Edits to a minibinder against beta-catenin-like protein 1

The target was beta-catenin-like protein 1 from Lepidosauria, possibly a single domain of it. Its site was mostly helical, with loop residues at the amino terminus, between the central helices and toward the far end of the chain. All structures and binding effects described here were computed, and none was measured.

Target sequence: MELYFKYLDGMQAAEKKIEGEKHDMVRRGEIIDDDTEDEFYLRRLDAGLFVLQLNCYIMAEICNASIPQVRQRVHQILNMRGSSLKIVRHIIKEYAENIGDGKNQEFRESEQKRILDLLENF

Starting binder, 88 residues: MNKKIAKPMVEVIEDAMEFIKENVDLDEEEYDKYYEKIFIRAAIPGVFRFASIFGGGSFDEILKAFRDDEEYREEFIKDFFEARKDNN

Folding the sequences together gives this model.
């Protein structure tokens, strides 16, 4: 659980920096298109979002497949440390939305559904 | 397999297993079962995230390579366990 909080703090700092850059682009009259958003997403991944998304994903997996005491303890620590299940769910949803589709849209949609279904028992 | 993927995966998996061990008494067989389950589920998403970042093949092609290409899988597993030793 300490790794989750470490990367969450790092990502909040990176997110603030990126929002400042987006604000400056808009002030200059620049359009933030899909390619620009993809570039910002990759910067977030490099800044620690990759590890944060992986941590949240594994957290949901252990809550779905584990002993009730583990799920209960995860929920308790998140609330105690000033986080929430809502934050973790949001991170997992972004992960699922950004799975590359390659040449197989049906497979991508199946994986998205599987990941989002973890949230039903989280 | 790229150590950029394997090292973060080891860190996250070991943190999760340490958390489980602190909260539940697991025998050696139960511990290995959870470790294997988490490793397989984490390895697949990690490979896809890395491939997405660096413009690798399609999601389906990368997943198939991991399941079917023994050399690809063995290299990834080798890098994972090297990172696991360093993390300890």
């Amino acid at each position: 659980m300490e790794l989750y909080f470490k990367y969450l703090d790092g990502m909040q700092a990176a997110e603030k920096k990126i929002e400042g850059e987006k604000h400056d682009m808009v002030r200059r009259g620049e359009i933030i298109d899909d390619d620009t958003e993809d570039e910002f997403y990759l910067r977030r991944l490099d800044a620690g979002l990759f590890v944060l998304q992986l941590n949240c994903y594994i957290m949901a997996e252990i809550c779905n497949a584990s002993i009730p005491q583990v799920r209960q303890r995860v929920h308790q620590i998140l609330n105690m440390r000033g986080s929430s299940l809502k934050i973790v769910r949001h991170i997992i949803k972004e992960y699922a939305e950004n799975i590359g589709d390659g040449k197989n849209q049906e497979f991508r949609e199946s994986e998205q559904k599987r990941i989002l279904d973890l949230l039903e028992n989280f | 397999m790229n150590k950029k993927i394997a090292k973060p995966m080891v860190e996250v998996i070991e943190d999760a297993m340490e958390f489980i061990k602190e909260n539940v008494d697991l025998d050696e067989e139960e511990y290995d079962k959870y470790y294997e389950k988490i490793f397989i589920r984490a390895a697949i998403p990690g490979v896809f995230r890395f491939a997405s970042i660096f413009g690798g093949g399609s999601f389906d092609e990368i997943l198939k390579a991991f399941r079917d290409d023994e050399e690809y899988r063995e290299e990834f597993i080798k890098d994972f366990f090297e990172a696991r030793k360093d993390n300890n």

At the start, the binder's first helix lay against target L3, L54, I58 and V70 to I77. Its second ran past target I62, Y57 and Y95, and its third reached target G100 to F107. Each mutant was built on the incumbent, the best design so far, and compared with it. Edits always name binder residues.

1. The modeled complex suggested that E61→D did not change binding. Neither acid at this position in the third helix made steady contact with the target, so shortening it plausibly mattered little. Binder R49 lost its hydrogen bond to the backbone of target Y95. The starting design remained the incumbent.

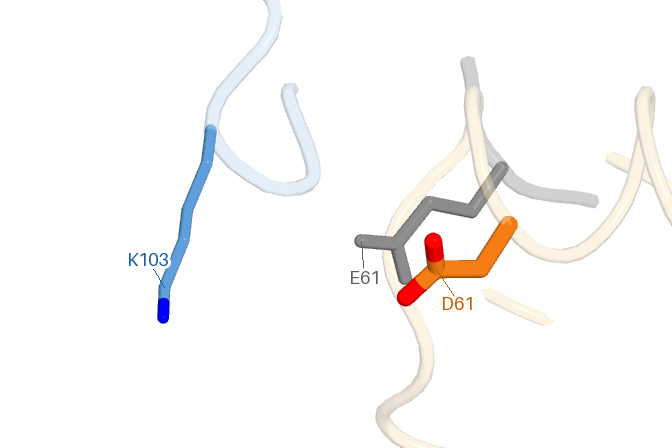
E61→D beside target K103, with the old side chain gray, the new one orange and target residues blue. Here and below, any dashes link polar atoms that lie close in one sampled model; the text counts only contacts that most of the models share.

2. Introducing D15→E/F59→Y gave no shift in predicted binding. In the first helix, binder D15 had hydrogen-bonded to the backbone of target M1; the longer glutamate also reached the backbones of target E2 and L3. Binder Y59 kept phenylalanine's contact with target G100 but left target F107, and binder R49 again lost its bond to target Y95. Gains and losses may have canceled, and neither edit was kept.

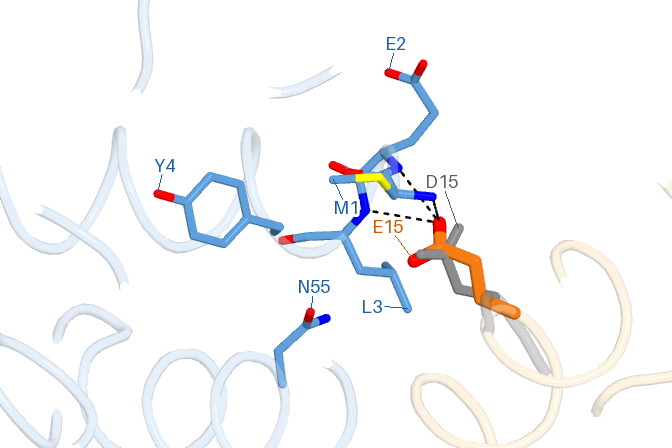
D15→E with target M1, E2, L3, Y4 and N55.

3. V12→Q left the design a weaker binder in prediction. From the first helix, the valine had nestled among target L3, L54, N55 and I58, whereas the mutant could not be placed reliably. A longer, polar side chain probably suited this largely hydrophobic patch poorly. Valine stayed.

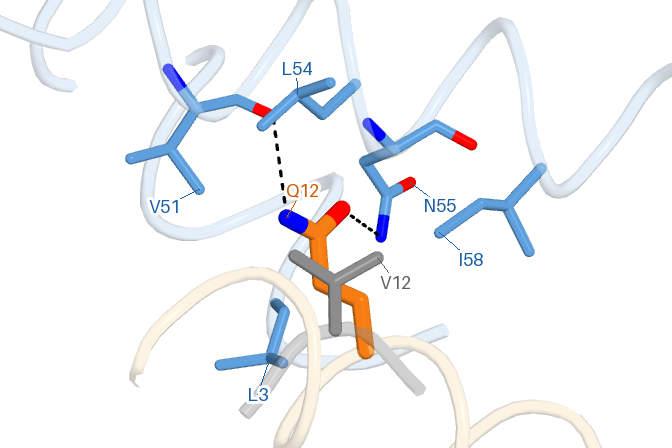
V12→Q with target L3, V51, L54, N55 and I58.

4. D15→H/I38→M versus the incumbent: the two were predicted to bind about the same. Binder H15 still touched target L3 but lacked the hydrogen bond to target M1. In the second helix, methionine covered target I58 and I62 as isoleucine had, a reasonable exchange of nonpolar side chains. Binder V12 lost contact with target L3, and binder A42 with target I58. The incumbent stood.

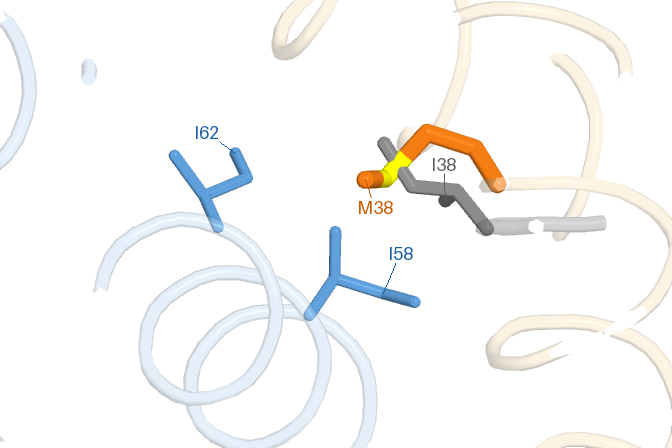
I38→M with target I58 and I62.

5. One would expect the F19→Y/A42→I mutant to bind more weakly than the incumbent. Binder F19, in the first helix, had sat among target M1, V70, R73, V74 and I77, and binder A42, in the second, against target I58. The mutant's pose was uncertain. A buried hydroxyl or crowding by isoleucine could each have been responsible, and both edits were dropped.

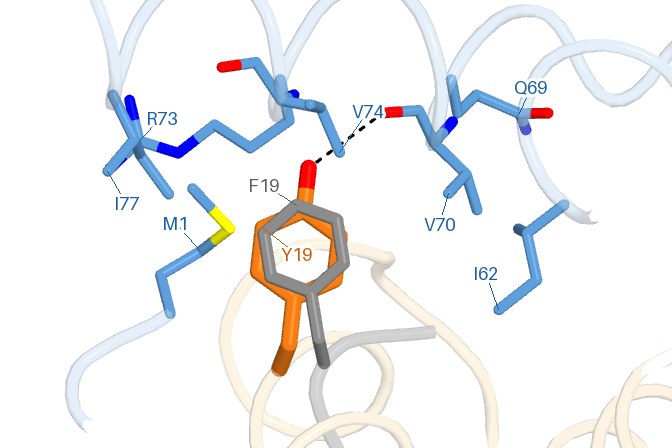
F19→Y with target M1, I62, V70, R73, V74 and I77.

6. With F19→Y/F59→L, binding dropped, per the model. No dependable pose emerged to show what replaced the contacts of binder F19, or those of binder F59 with target G100 and F107. Tyrosine was common to this mutant and the last, suggesting that its hydroxyl fitted badly among mostly nonpolar neighbors, though it was never tested alone. Neither edit was kept.

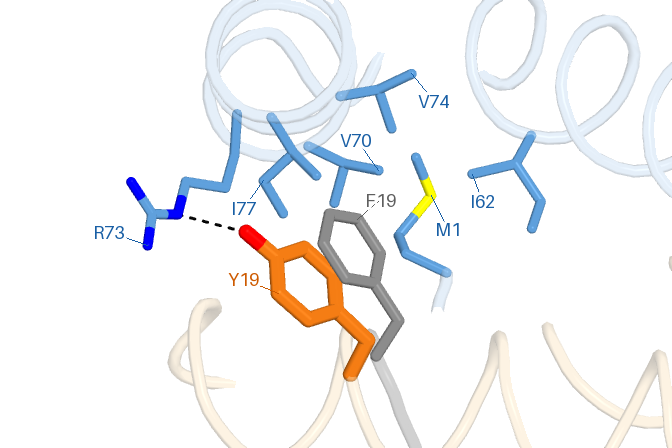
F19→Y with target M1, V70, R73, V74 and I77.

7. The modeled complex suggested that F59→L/E61→D left binding unchanged. Binder L59 held on to target F107 but not G100, and binder D61 made no lasting contact. Binder R49 lost its backbone bond to target Y95, and binder I53 left target L42. Leucine's apparent tolerance here pointed further toward F19→Y as the cause of the previous decline. The incumbent stayed.

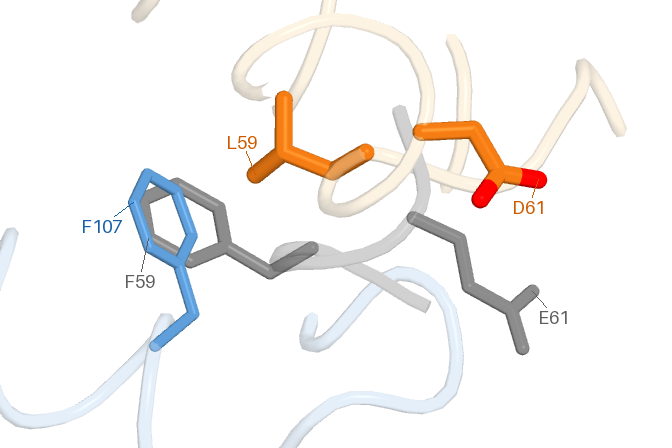
F59→L/E61→D with target F107, the old binder laid onto the new pose.

8. Introducing K37→Y brought an improvement in predicted binding. The lysine, in the second helix, had no steady partner, while tyrosine rested on target A65. Its ring probably extended the nonpolar contact along that target helix. The gain came despite lost hydrogen bonds from binder R41 to target Y57 and from binder R49 to target Y41 and the Y95 backbone. This mutant became the incumbent.

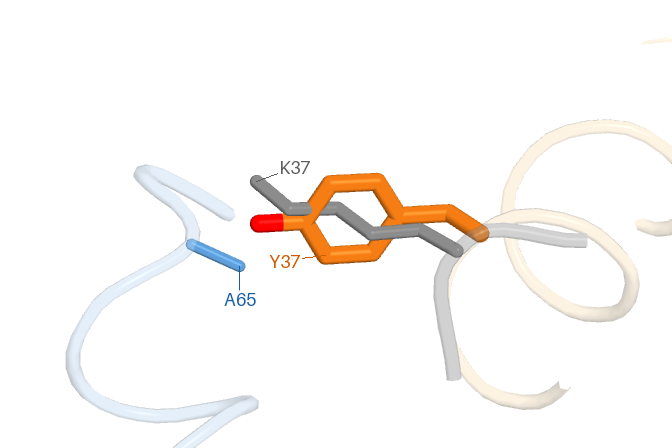
K37→Y with target A65.

9. R49→T/E61→I left the design a weaker binder by computation. In the incumbent, binder R49 of the second helix lay against target Y95, hydrogen-bonded to target Y57 and Y95, and formed a salt bridge with target E111, albeit near the like-charged target R114. Threonine only grazed target Y95, and position 61 still had no steady partner. Thinner packing at 49 may have been the cost, but an effect of isoleucine could not be excluded. Both edits were discarded.

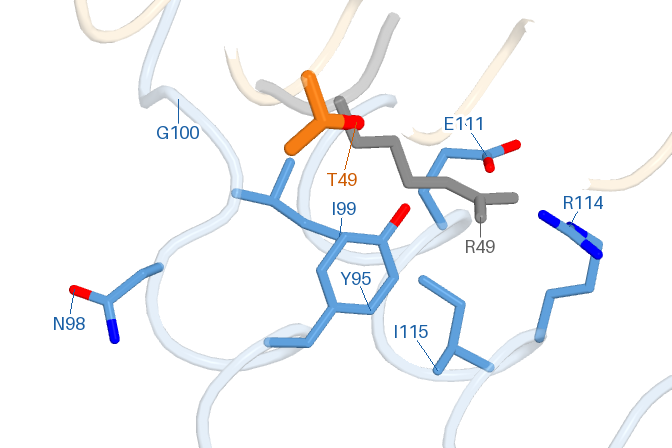
R49→T with target Y95, I99, G100, E111 and R114.

10. R49→H/F50→L versus the incumbent: predicted binding was about equal. Binder H49 gave up arginine's polar contacts and settled against target L45 and F50. Binder L50 lost the phenylalanine's contacts with target F50 and Y95, while binder P8 gained one with target V51. Histidine may have partly replaced the missing ring, and the salt bridge appeared dispensable. The incumbent was retained.

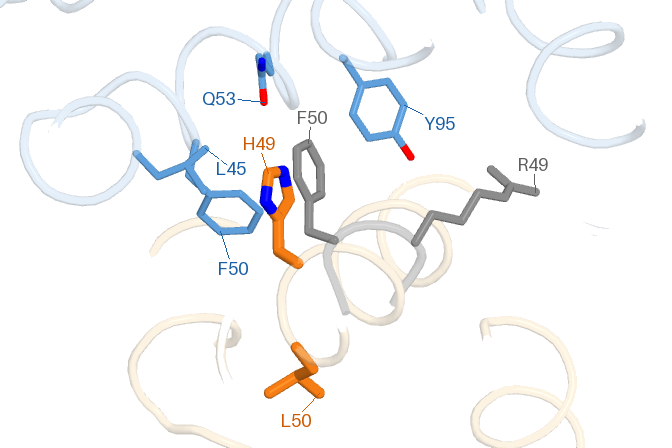
R49→H/F50→L with target L45, F50, Q53 and Y95, the old binder laid onto the new pose.

11. One would expect the V47→L mutant to bind more weakly than the incumbent. Valine, in the second helix, had touched target L54; leucine, though larger, held no stable contact. Binder R41 regained its backbone hydrogen bond to target Y57, evidently without compensating. Valine's compact shape probably fitted this spot better, and it stayed.

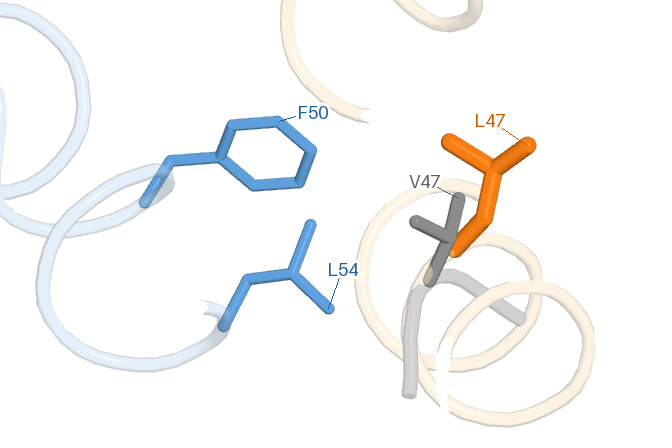
V47→L with target F50 and L54.

12. With I5→L/F48→L, binding rose, per the model. Early in the first helix, isoleucine had only brushed target F50, whereas leucine packed against it, and binder P8 picked up target V51. Position 48 had no steady contact before or after. Better cover of the target's aromatic ring was the visible explanation, although F48→L could have acted within the binder. Both edits entered the incumbent.

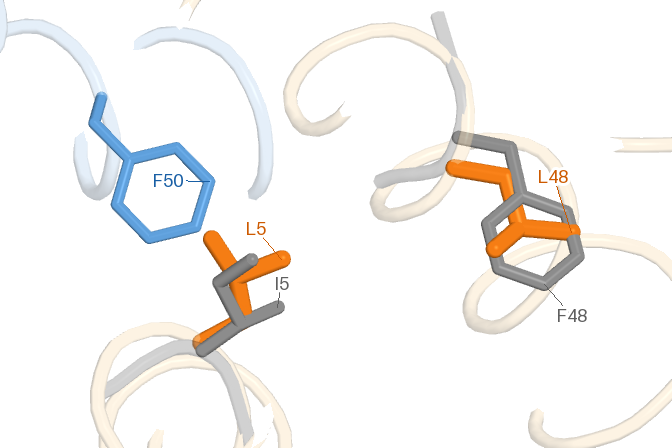
I5→L/F48→L with target F50.

13. The modeled complex suggested that I20→V/R49→N tightened binding greatly. In the first helix, position 20 moved from target I67 to I62. Binder N49 still lay against target Y95 and hydrogen-bonded to the backbone of target G100, giving up arginine's bond to target Y95, contact with I99 and salt bridge with E111. It also removed a positive charge near target R114. Binder Y37 gained packing and a hydrogen bond with target E61, and binder F54 reached target D46. The binder may have seated better overall, but neither edit could be credited alone. Both were carried forward.

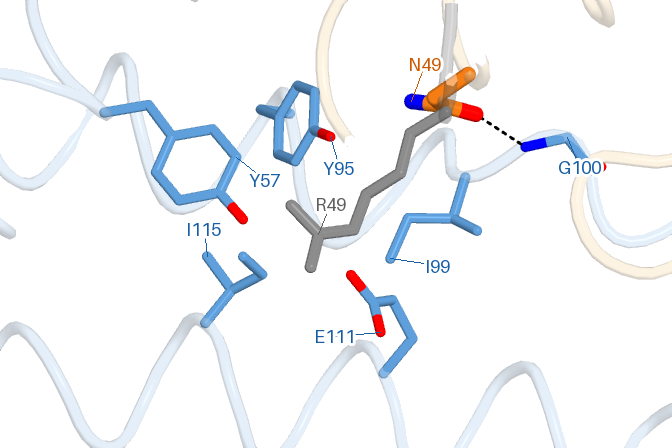
R49→N with target Y57, Y95, I99, G100 and E111.

14. Introducing P45→A/I53→V produced a steep decline in predicted binding. Binder P45, in the second helix, had only skimmed target Y57, Y95 and R114; alanine packed against target Y57 and made a backbone hydrogen bond to target Y95. Binder V53 added target L42 to its contact with target L45. Other hydrogen bonds formed or shifted, while binder K4 lost its salt bridge with target D46 and binder V12 left target L3. The local gains did not explain the decline, and neither edit was kept.

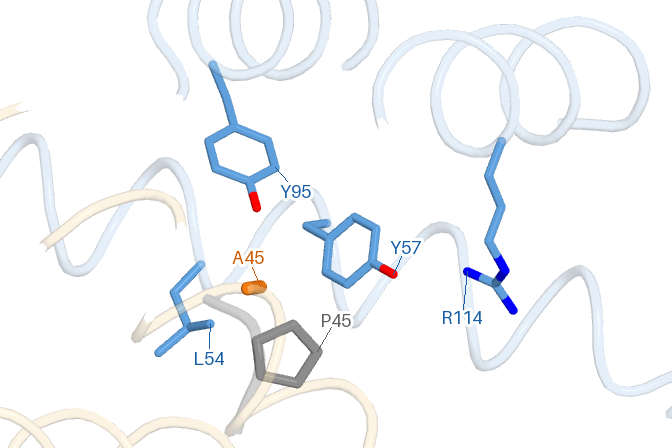
P45→A with target L54, Y57, Y95 and R114.

15. Y34→F/P45→A left the design a far weaker binder in prediction. Position 34, in the second helix, shifted from target I67 to I62 and A65, and alanine repeated its new contacts. Binder R41 gained a salt bridge with target E111, but binder K4 again lost target D46, and binder I38 left target I62. The shared edit implicated P45→A without isolating it: proline may have shaped the helix so that distant contacts lined up. The incumbent stood.

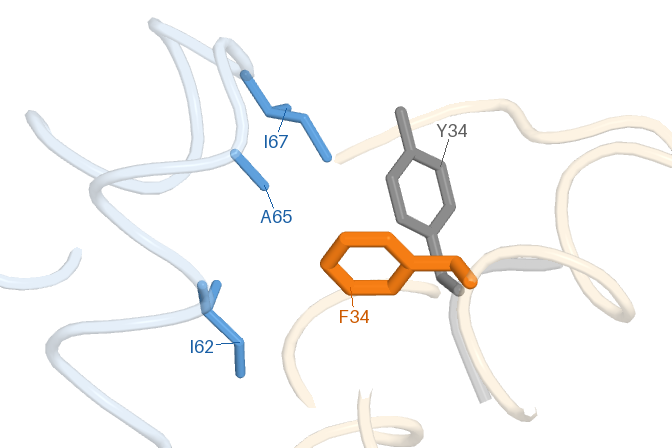
Y34→F with target I62, A65 and I67.

16. P8→D/D15→H versus the incumbent: the mutant was predicted to bind far more weakly. In the first helix, proline had covered target F50 and V51, whereas aspartate touched only V51. Binder H15 again lacked the bond to target M1. Despite some new contacts, binder K4 lost target D46, and binder F50 left target Q53 and Y95. Since D15→H had been tolerated in mutant 4, on an earlier background, a charge against this hydrophobic patch was the likelier cause. Both edits were dropped.

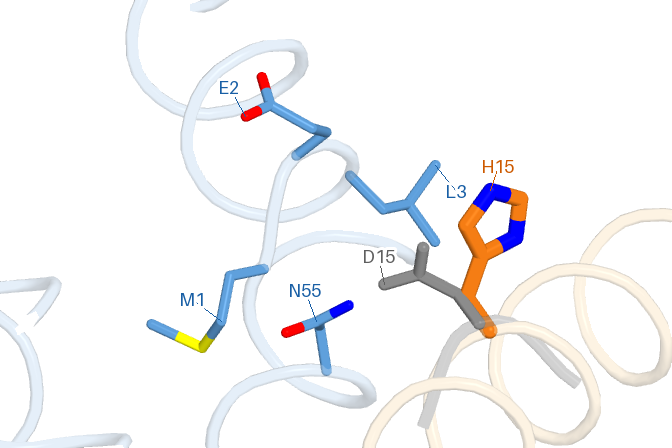
D15→H with target M1, E2, L3 and N55.

The best design overall was mutant 13, carrying I5→L/I20→V/K37→Y/F48→L/R49→N. It was predicted to bind far better than the start, with a confidently modeled interface.

Final binder: MNKKLAKPMVEVIEDAMEFVKENVDLDEEEYDKYYEYIFIRAAIPGVLNFASIFGGGSFDEILKAFRDDEEYREEFIKDFFEARKDNN

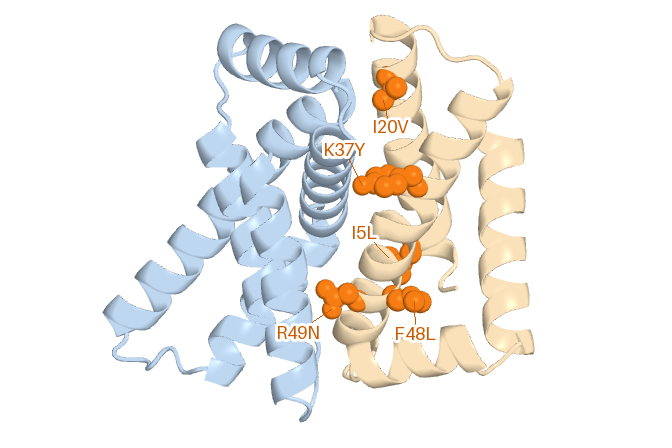
The whole final complex, with the target pale blue, the binder pale orange and side chains that differ from the start as orange spheres.

The predictions favored nonpolar cover along the target's helices: binder L5 and P8 on target F50, V12 among target L3, L54 and I58, F19 against target V70, V74 and I77, and V20 and I38 on target I62. They favored tyrosine at binder 37, beside target A65 and E61, and, together with V20, a neutral asparagine at 49 that reached target Y95 and the G100 backbone. Binder K4 paired with target D46, a salt bridge missing from each of the steepest declines. Binder positions 15, 38 and 59 accepted some variation, and 61 made no steady contact.

The predictions argued against glutamine at binder 12 and leucine at 47. On the less direct evidence of paired edits, they also disfavored a charge at 8, a hydroxyl on the ring at 19, threonine at 49 and alanine in place of P45, even where that replacement added local contacts.